User: The target is an acylphosphatase from Campylobacterota, and the binder is a nanobody of 117 residues.

Target sequence: MEWYRFIIFGKVQGVFYRKFVSQAMMKKHYKGYIQNLDDGTVEVVAEVFDDDFNTFMAILNEGSPSSLVEDIQYEIIDDAEFTTDGFEIRY

Starting design: QWQLVESGGGLVQAGGSLRLSCTASGFSIINATLGWYRQTAGNEREWVAFISVDGSTTYADSVKGRFTISRDNAKNTVYLQMNSLKPEDTAVYYCAADDQKDYYDSWGQGTPVTVSS

Co-folded model of the target and the binder:
């Protein structure tokens, strides 16, 4: 398992993206957070197990009925700073 | 403090029509995507329709061709015109808004719609 930082590009702010994604992640019992960034992208930071990666990407790509995901960039990050239980929206 | 208040629900016979309204106070809808959701007893809430800032609309398959979402930014209000109503449209209807910064939900109130056969 690794900690990932995802940056989601597209029509992803102000379209219920954070709401739909966070609900899907909570149903799967994934841990992390989602927030809007000032540049118009969405950031997701999460604990991702190898077997879950494809499911995780599918949730991020599906988004909400009003969103349009154009690209997702990601990187593995240091895991020492995260102590979240569950999945949360940060504002 | 912000608020979203729905109205326009009621009892109607199958094939009838209703128009729901949802008025915002404490924030402006002009920069928000607006949505309608509904919930039947014992089930999860489901989305019904969304309207974006530019006026683009998206509908759930179960309501396409029968429901029309619209917005009136000057009145700070979103509408749901429901035509050709069916008994399966019976639910409590809720509105919501997302303006990039905040979510605005009316969970807890809603406007009940009952469609009798």

How does this design sit on the target?

Reply: It gathers around the target's F16, a loop residue contacted by the binder's T33, F50, A96, D98 and Y103. The binder's Y37, W47 and F50 cover target F20 on the adjoining helix, with W47 and F50 also reaching target P65.

Binder T33 and D98 hydrogen-bond to the target's backbone along G14, V15 and F16. Salt bridges join binder D98, D105 and E44 to target R18, K19 and K27, respectively. Numbering runs sequentially along each chain, without an antibody scheme.

All structures and changes in binding here are predictions, not measurements. Each step is compared with the reference, the best design so far.

User: What does S52L do in CDR2?

Reply: The modelled interaction gets stronger, and S52L enters the reference. Serine has no steady partner, whereas leucine brushes the target's K11 and S66. A little extra nonpolar coverage may help, though such light contacts offer only a partial explanation.

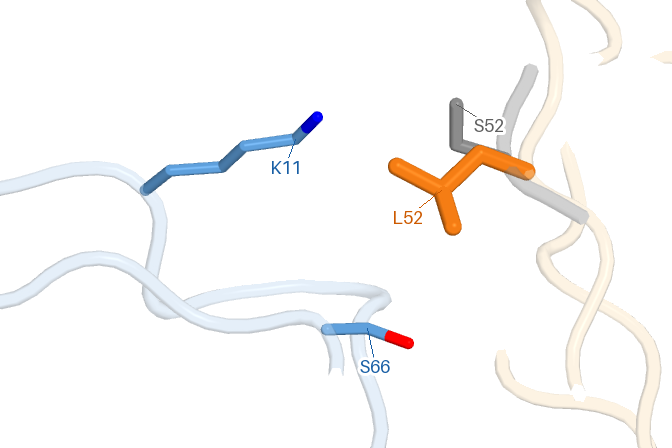
S52L, with the old side chain in gray, the new one in orange and target residues K11 and S66 in blue. Only one of the repeated predictions is pictured each time, with dashes for its possible hydrogen bonds; the text counts only contacts that most of the models share.

User: And A96L in CDR3?

Reply: The modelled interface deteriorates, so alanine stays. Both residues rest against target F16, and binder Y103 gains a hydrogen bond to target K19. Leucine adds bulk without reaching a new partner, which suggests that the space beside F16 suits a small side chain.

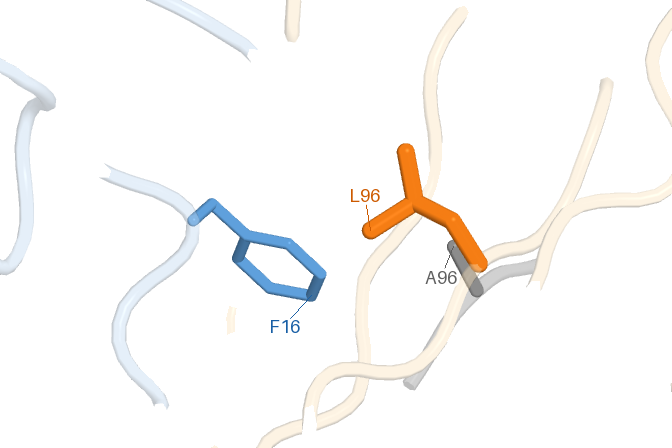
A96L beside target F16.

User: What about T33M in CDR1?

Reply: The modelled interaction gets much weaker, and the mutation is dropped. Threonine lies against target F16 and hydrogen-bonds to the backbone of target G14. With methionine, the binder cannot be placed reliably, so its contacts are unknown. Losing the hydroxyl and lengthening the side chain are both plausible causes.

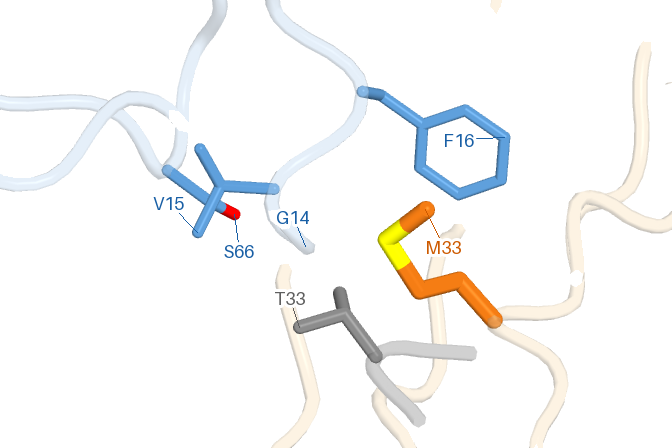
T33M with target G14, V15, F16 and S66.

User: How does T58I in CDR2 fare?

Reply: It improves the modelled interface, making S52L+T58I the reference. Threonine only grazes target P65, while isoleucine settles against both P65 and S66. It keeps threonine's branched shape but offers more hydrocarbon, which probably suits the nonpolar proline ring.

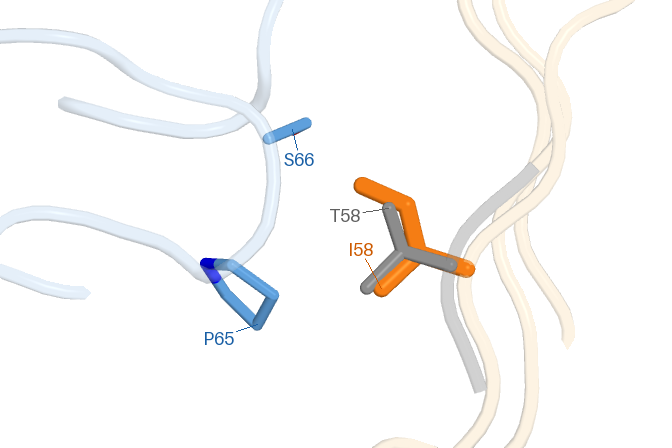
T58I beside target P65 and S66.

User: What happens with L52V?

Reply: The modelled interaction is about the same, and leucine remains. Valine makes similarly faint contact with target K11 and S66, so either aliphatic residue seems adequate here. Elsewhere, binder E44 loses its packing against target K27 at no evident cost.

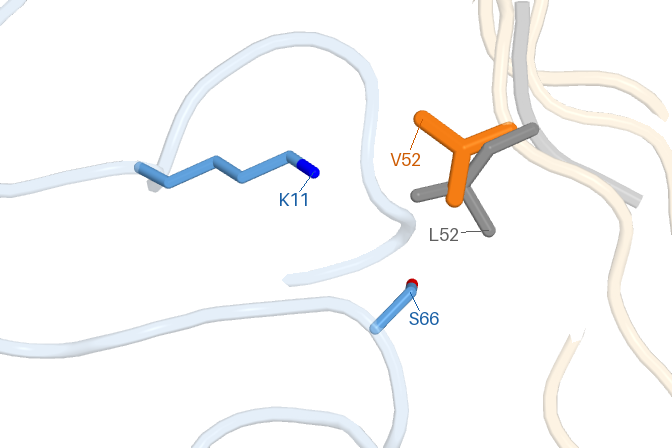
L52V near target K11 and S66.

User: And F50Y in CDR2?

Reply: The modelled interface deteriorates sharply, so phenylalanine is kept. Either ring contacts the target's F16, F20 and P65, but with tyrosine, binder Q100 loses its backbone hydrogen bond to target R18. The added hydroxyl may fit poorly in this nonpolar patch, since burying a polar group without a partner is costly.

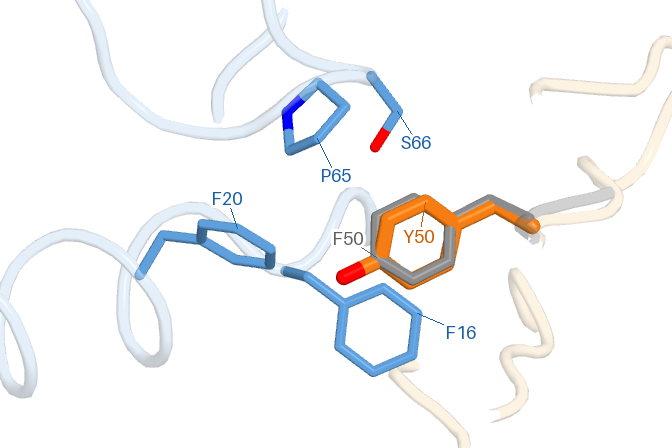
F50Y among target F16, F20, P65 and S66.

User: What does D98E do in CDR3?

Reply: It leaves the modelled interaction essentially unchanged, and aspartate stays. Glutamate preserves the packing against target G14 and F16, the bonds to the V15 and F16 backbone, and the R18 salt bridge. It adds a hydrogen bond to the G14 backbone, but binder Q100 loses its G14 packing and its backbone bond to R18. The gain and losses may cancel.

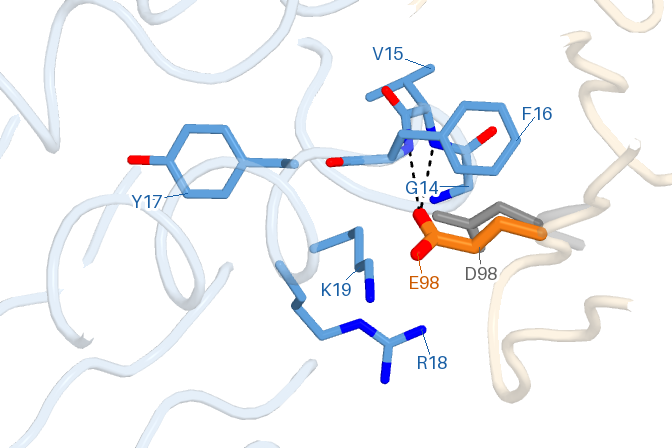
D98E with target G14, V15, F16 and R18.

User: How about L52Y?

Reply: The modelled interaction becomes far weaker, so the reference holds. Where leucine skims target K11 and S66, tyrosine presses against S66 and hydrogen-bonds to it. However, binder D98 loses its bond to the target's V15 backbone, and binder Q100 its backbone bond to target R18. The large ring may gain its local contact by shifting CDR3 out of position.

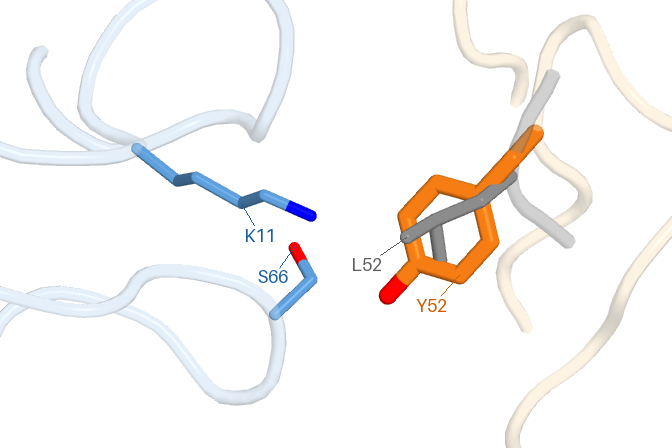
L52Y near target K11 and S66.

User: What comes of Y104S in CDR3?

Reply: The modelled interface holds level, and the mutation is not adopted. Tyrosine has no lasting target contact, while serine makes a backbone hydrogen bond to target K19, which binder W107 now also contacts. Possibly offsetting this, binder Y103 loses its packing with target F16, and binder Q100 loses its packing with target G14 and its backbone bond to target R18.

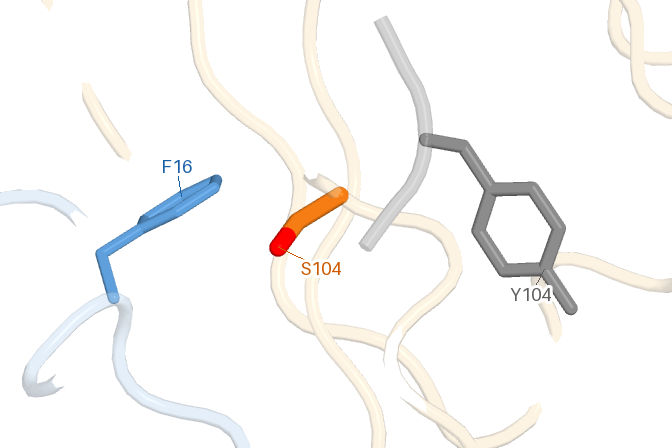
Y104S shown with target F16.

User: And Q100E in the same loop?

Reply: There is little change in the modelled interaction, so glutamine remains. It lies along target Q13 and G14 and makes backbone hydrogen bonds to target R18 and N36. Glutamate retains only the N36 bond, and binder E44 loses its packing with target K27. The contacts do not explain why these losses cost so little.

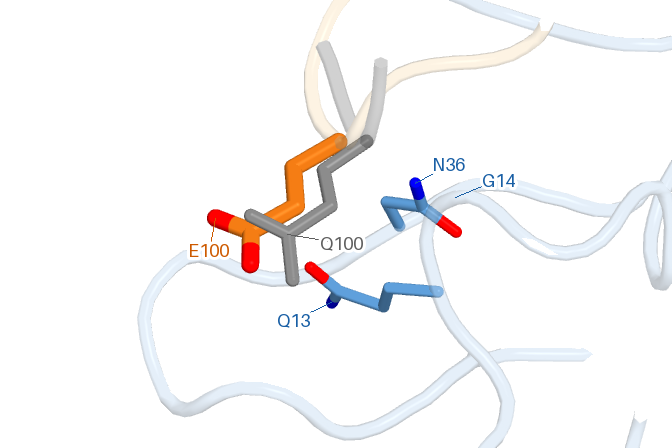
Q100E with target Q13, G14 and N36.

User: What does Y103L do, also in CDR3?

Reply: The modelled interaction gets much stronger, and the reference becomes S52L+T58I+Y103L. Leucine contacts target F16 and K19, just as tyrosine does. Around it, binder Y37 gains packing against K19, and binder D105 recovers the K19 salt bridge seen in the starting design. The smaller side chain may let that lysine settle among its partners while keeping F16 covered.

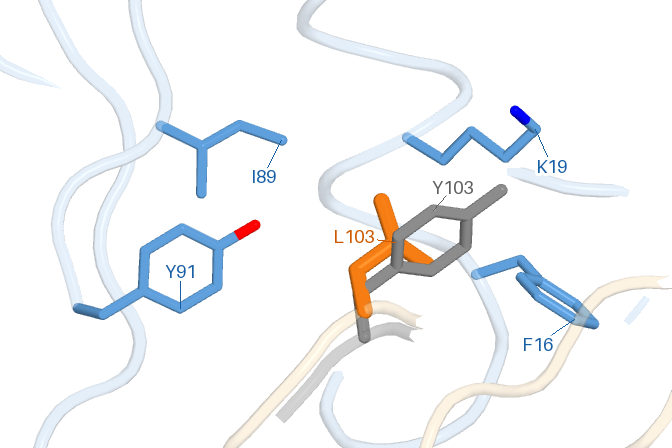
Y103L with target F16, K19, I89 and Y91.

User: How does L34I in CDR1 compare?

Reply: The modelled interface is much as before, and leucine is retained. Both isomers have only glancing contact with target F16. Binder L52 gains packing with target S66, and binder L103 with target R18, without a clear benefit.

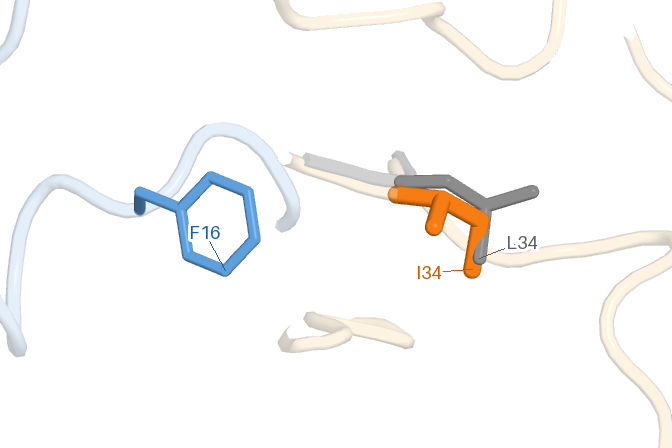
L34I near target F16.

User: What does F50Y do now that the binder carries L103?

Reply: Again the modelled interaction is far weaker, and F50 stays. Phenylalanine here contacts target F16, F20, P65 and S66. Tyrosine keeps all but S66, while binder L103 gains contact with target R18. A large penalty in both backgrounds points to the hydroxyl as the likely problem.

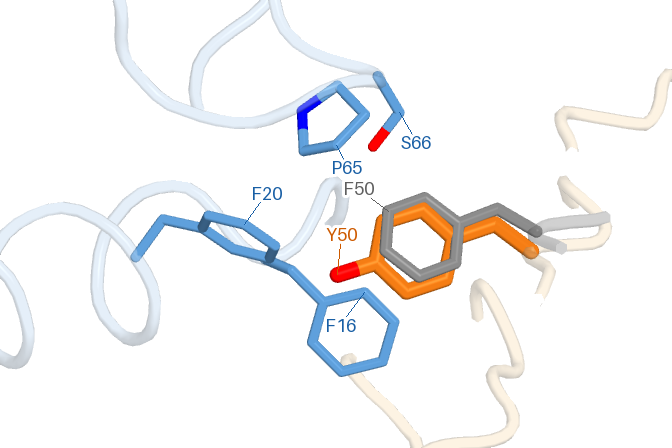
F50Y with target F16, F20, P65 and S66.

User: And D105G in CDR3?

Reply: The modelled interaction holds steady, so aspartate is kept. Glycine gives up the salt bridge to target K19 and finds no stable partner, while binder L103 gains packing with target R18. The bridge may be worth little, as is common for ion pairs exposed to water, so it is unlikely to explain the effect of Y103L by itself.

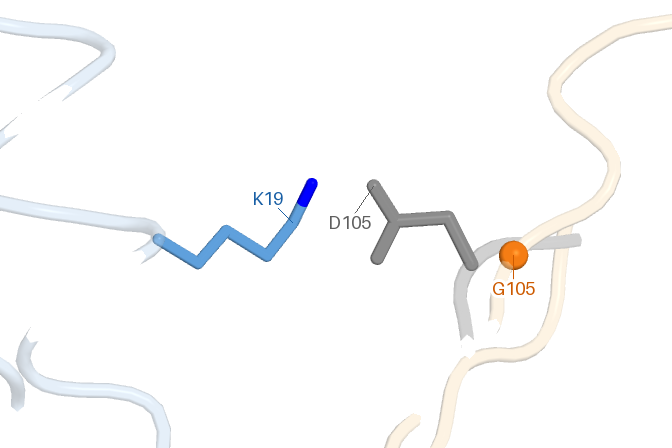
D105G beside target K19.

User: What about F50G?

Reply: The modelled interface deteriorates, and the reference is unchanged. Removing the ring removes this position's contacts with target F16, F20, P65 and S66, probably leaving a gap that a new hydrogen bond from binder Q100 to target Q13 cannot offset. The penalty is smaller than with tyrosine, suggesting that a gap is tolerated better than an ill-fitting hydroxyl.

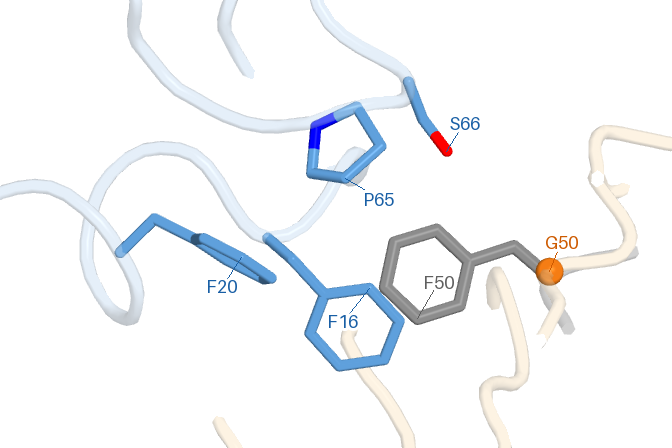
F50G among target F16, F20, P65 and S66.

User: How does D102G in CDR3 turn out?

Reply: It makes no appreciable difference to the modelled interaction and is not carried forward. Both residues only brush target R18 and Y91, and binder L103 gains packing with R18. The acidic side chain appears to contribute little despite the nearby arginine.

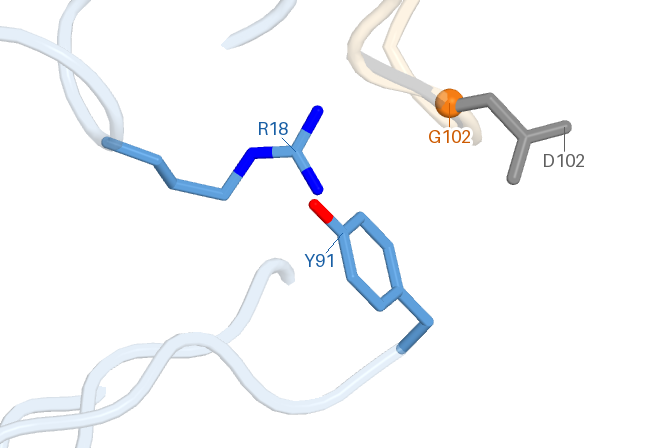
D102G near target R18 and Y91.

User: And A97M in CDR3?

Reply: The modelled interface deteriorates greatly, so alanine stays. Alanine grazes target F16, methionine grazes F16 and K19, and binder Q100 loses its packing with target G14. These small changes do not account for so large a drop, though the longer side chain might disturb the base of CDR3.

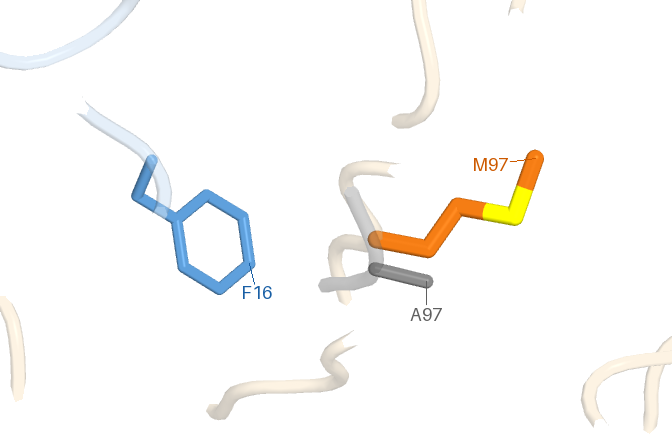
A97M near target F16.

User: Which design comes out best overall?

Reply: It is S52L+T58I+Y103L, with a confidently predicted interface and a modelled interaction far stronger than that of the starting design.

Final design: QWQLVESGGGLVQAGGSLRLSCTASGFSIINATLGWYRQTAGNEREWVAFILVDGSTIYADSVKGRFTISRDNAKNTVYLQMNSLKPEDTAVYYCAADDQKDLYDSWGQGTPVTVSS

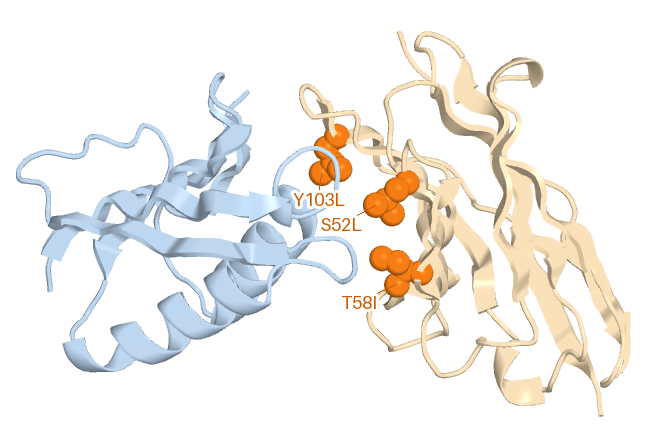
The whole final complex, with the target in pale blue, the binder in pale orange and the side chains changed by S52L+T58I+Y103L as orange spheres.

User: What does this target want from a binder?

Reply: The predictions favor closely fitted nonpolar cover over the target's F16, F20 and P65. On the binder, that means phenylalanine at 50, accompanied by Y37 and W47, which no step varies. They also favor aliphatic side chains around this patch: leucine or valine at 52, isoleucine at 58 against target P65 and S66, and above all leucine at 103 against target F16 and K19.

For the target's backbone from G14 to F16, the predictions favor polar partners: threonine at binder position 33, with either aspartate or glutamate at 98 also pairing with target R18. Binder positions 34, 100, 102, 104 and 105 each tolerate the one substitution tried.

The binder changes to avoid, on these predictions, are tyrosine at 50 or 52, loss of the ring at 50, methionine at 33, and bulky replacements for the alanines at 96 and 97.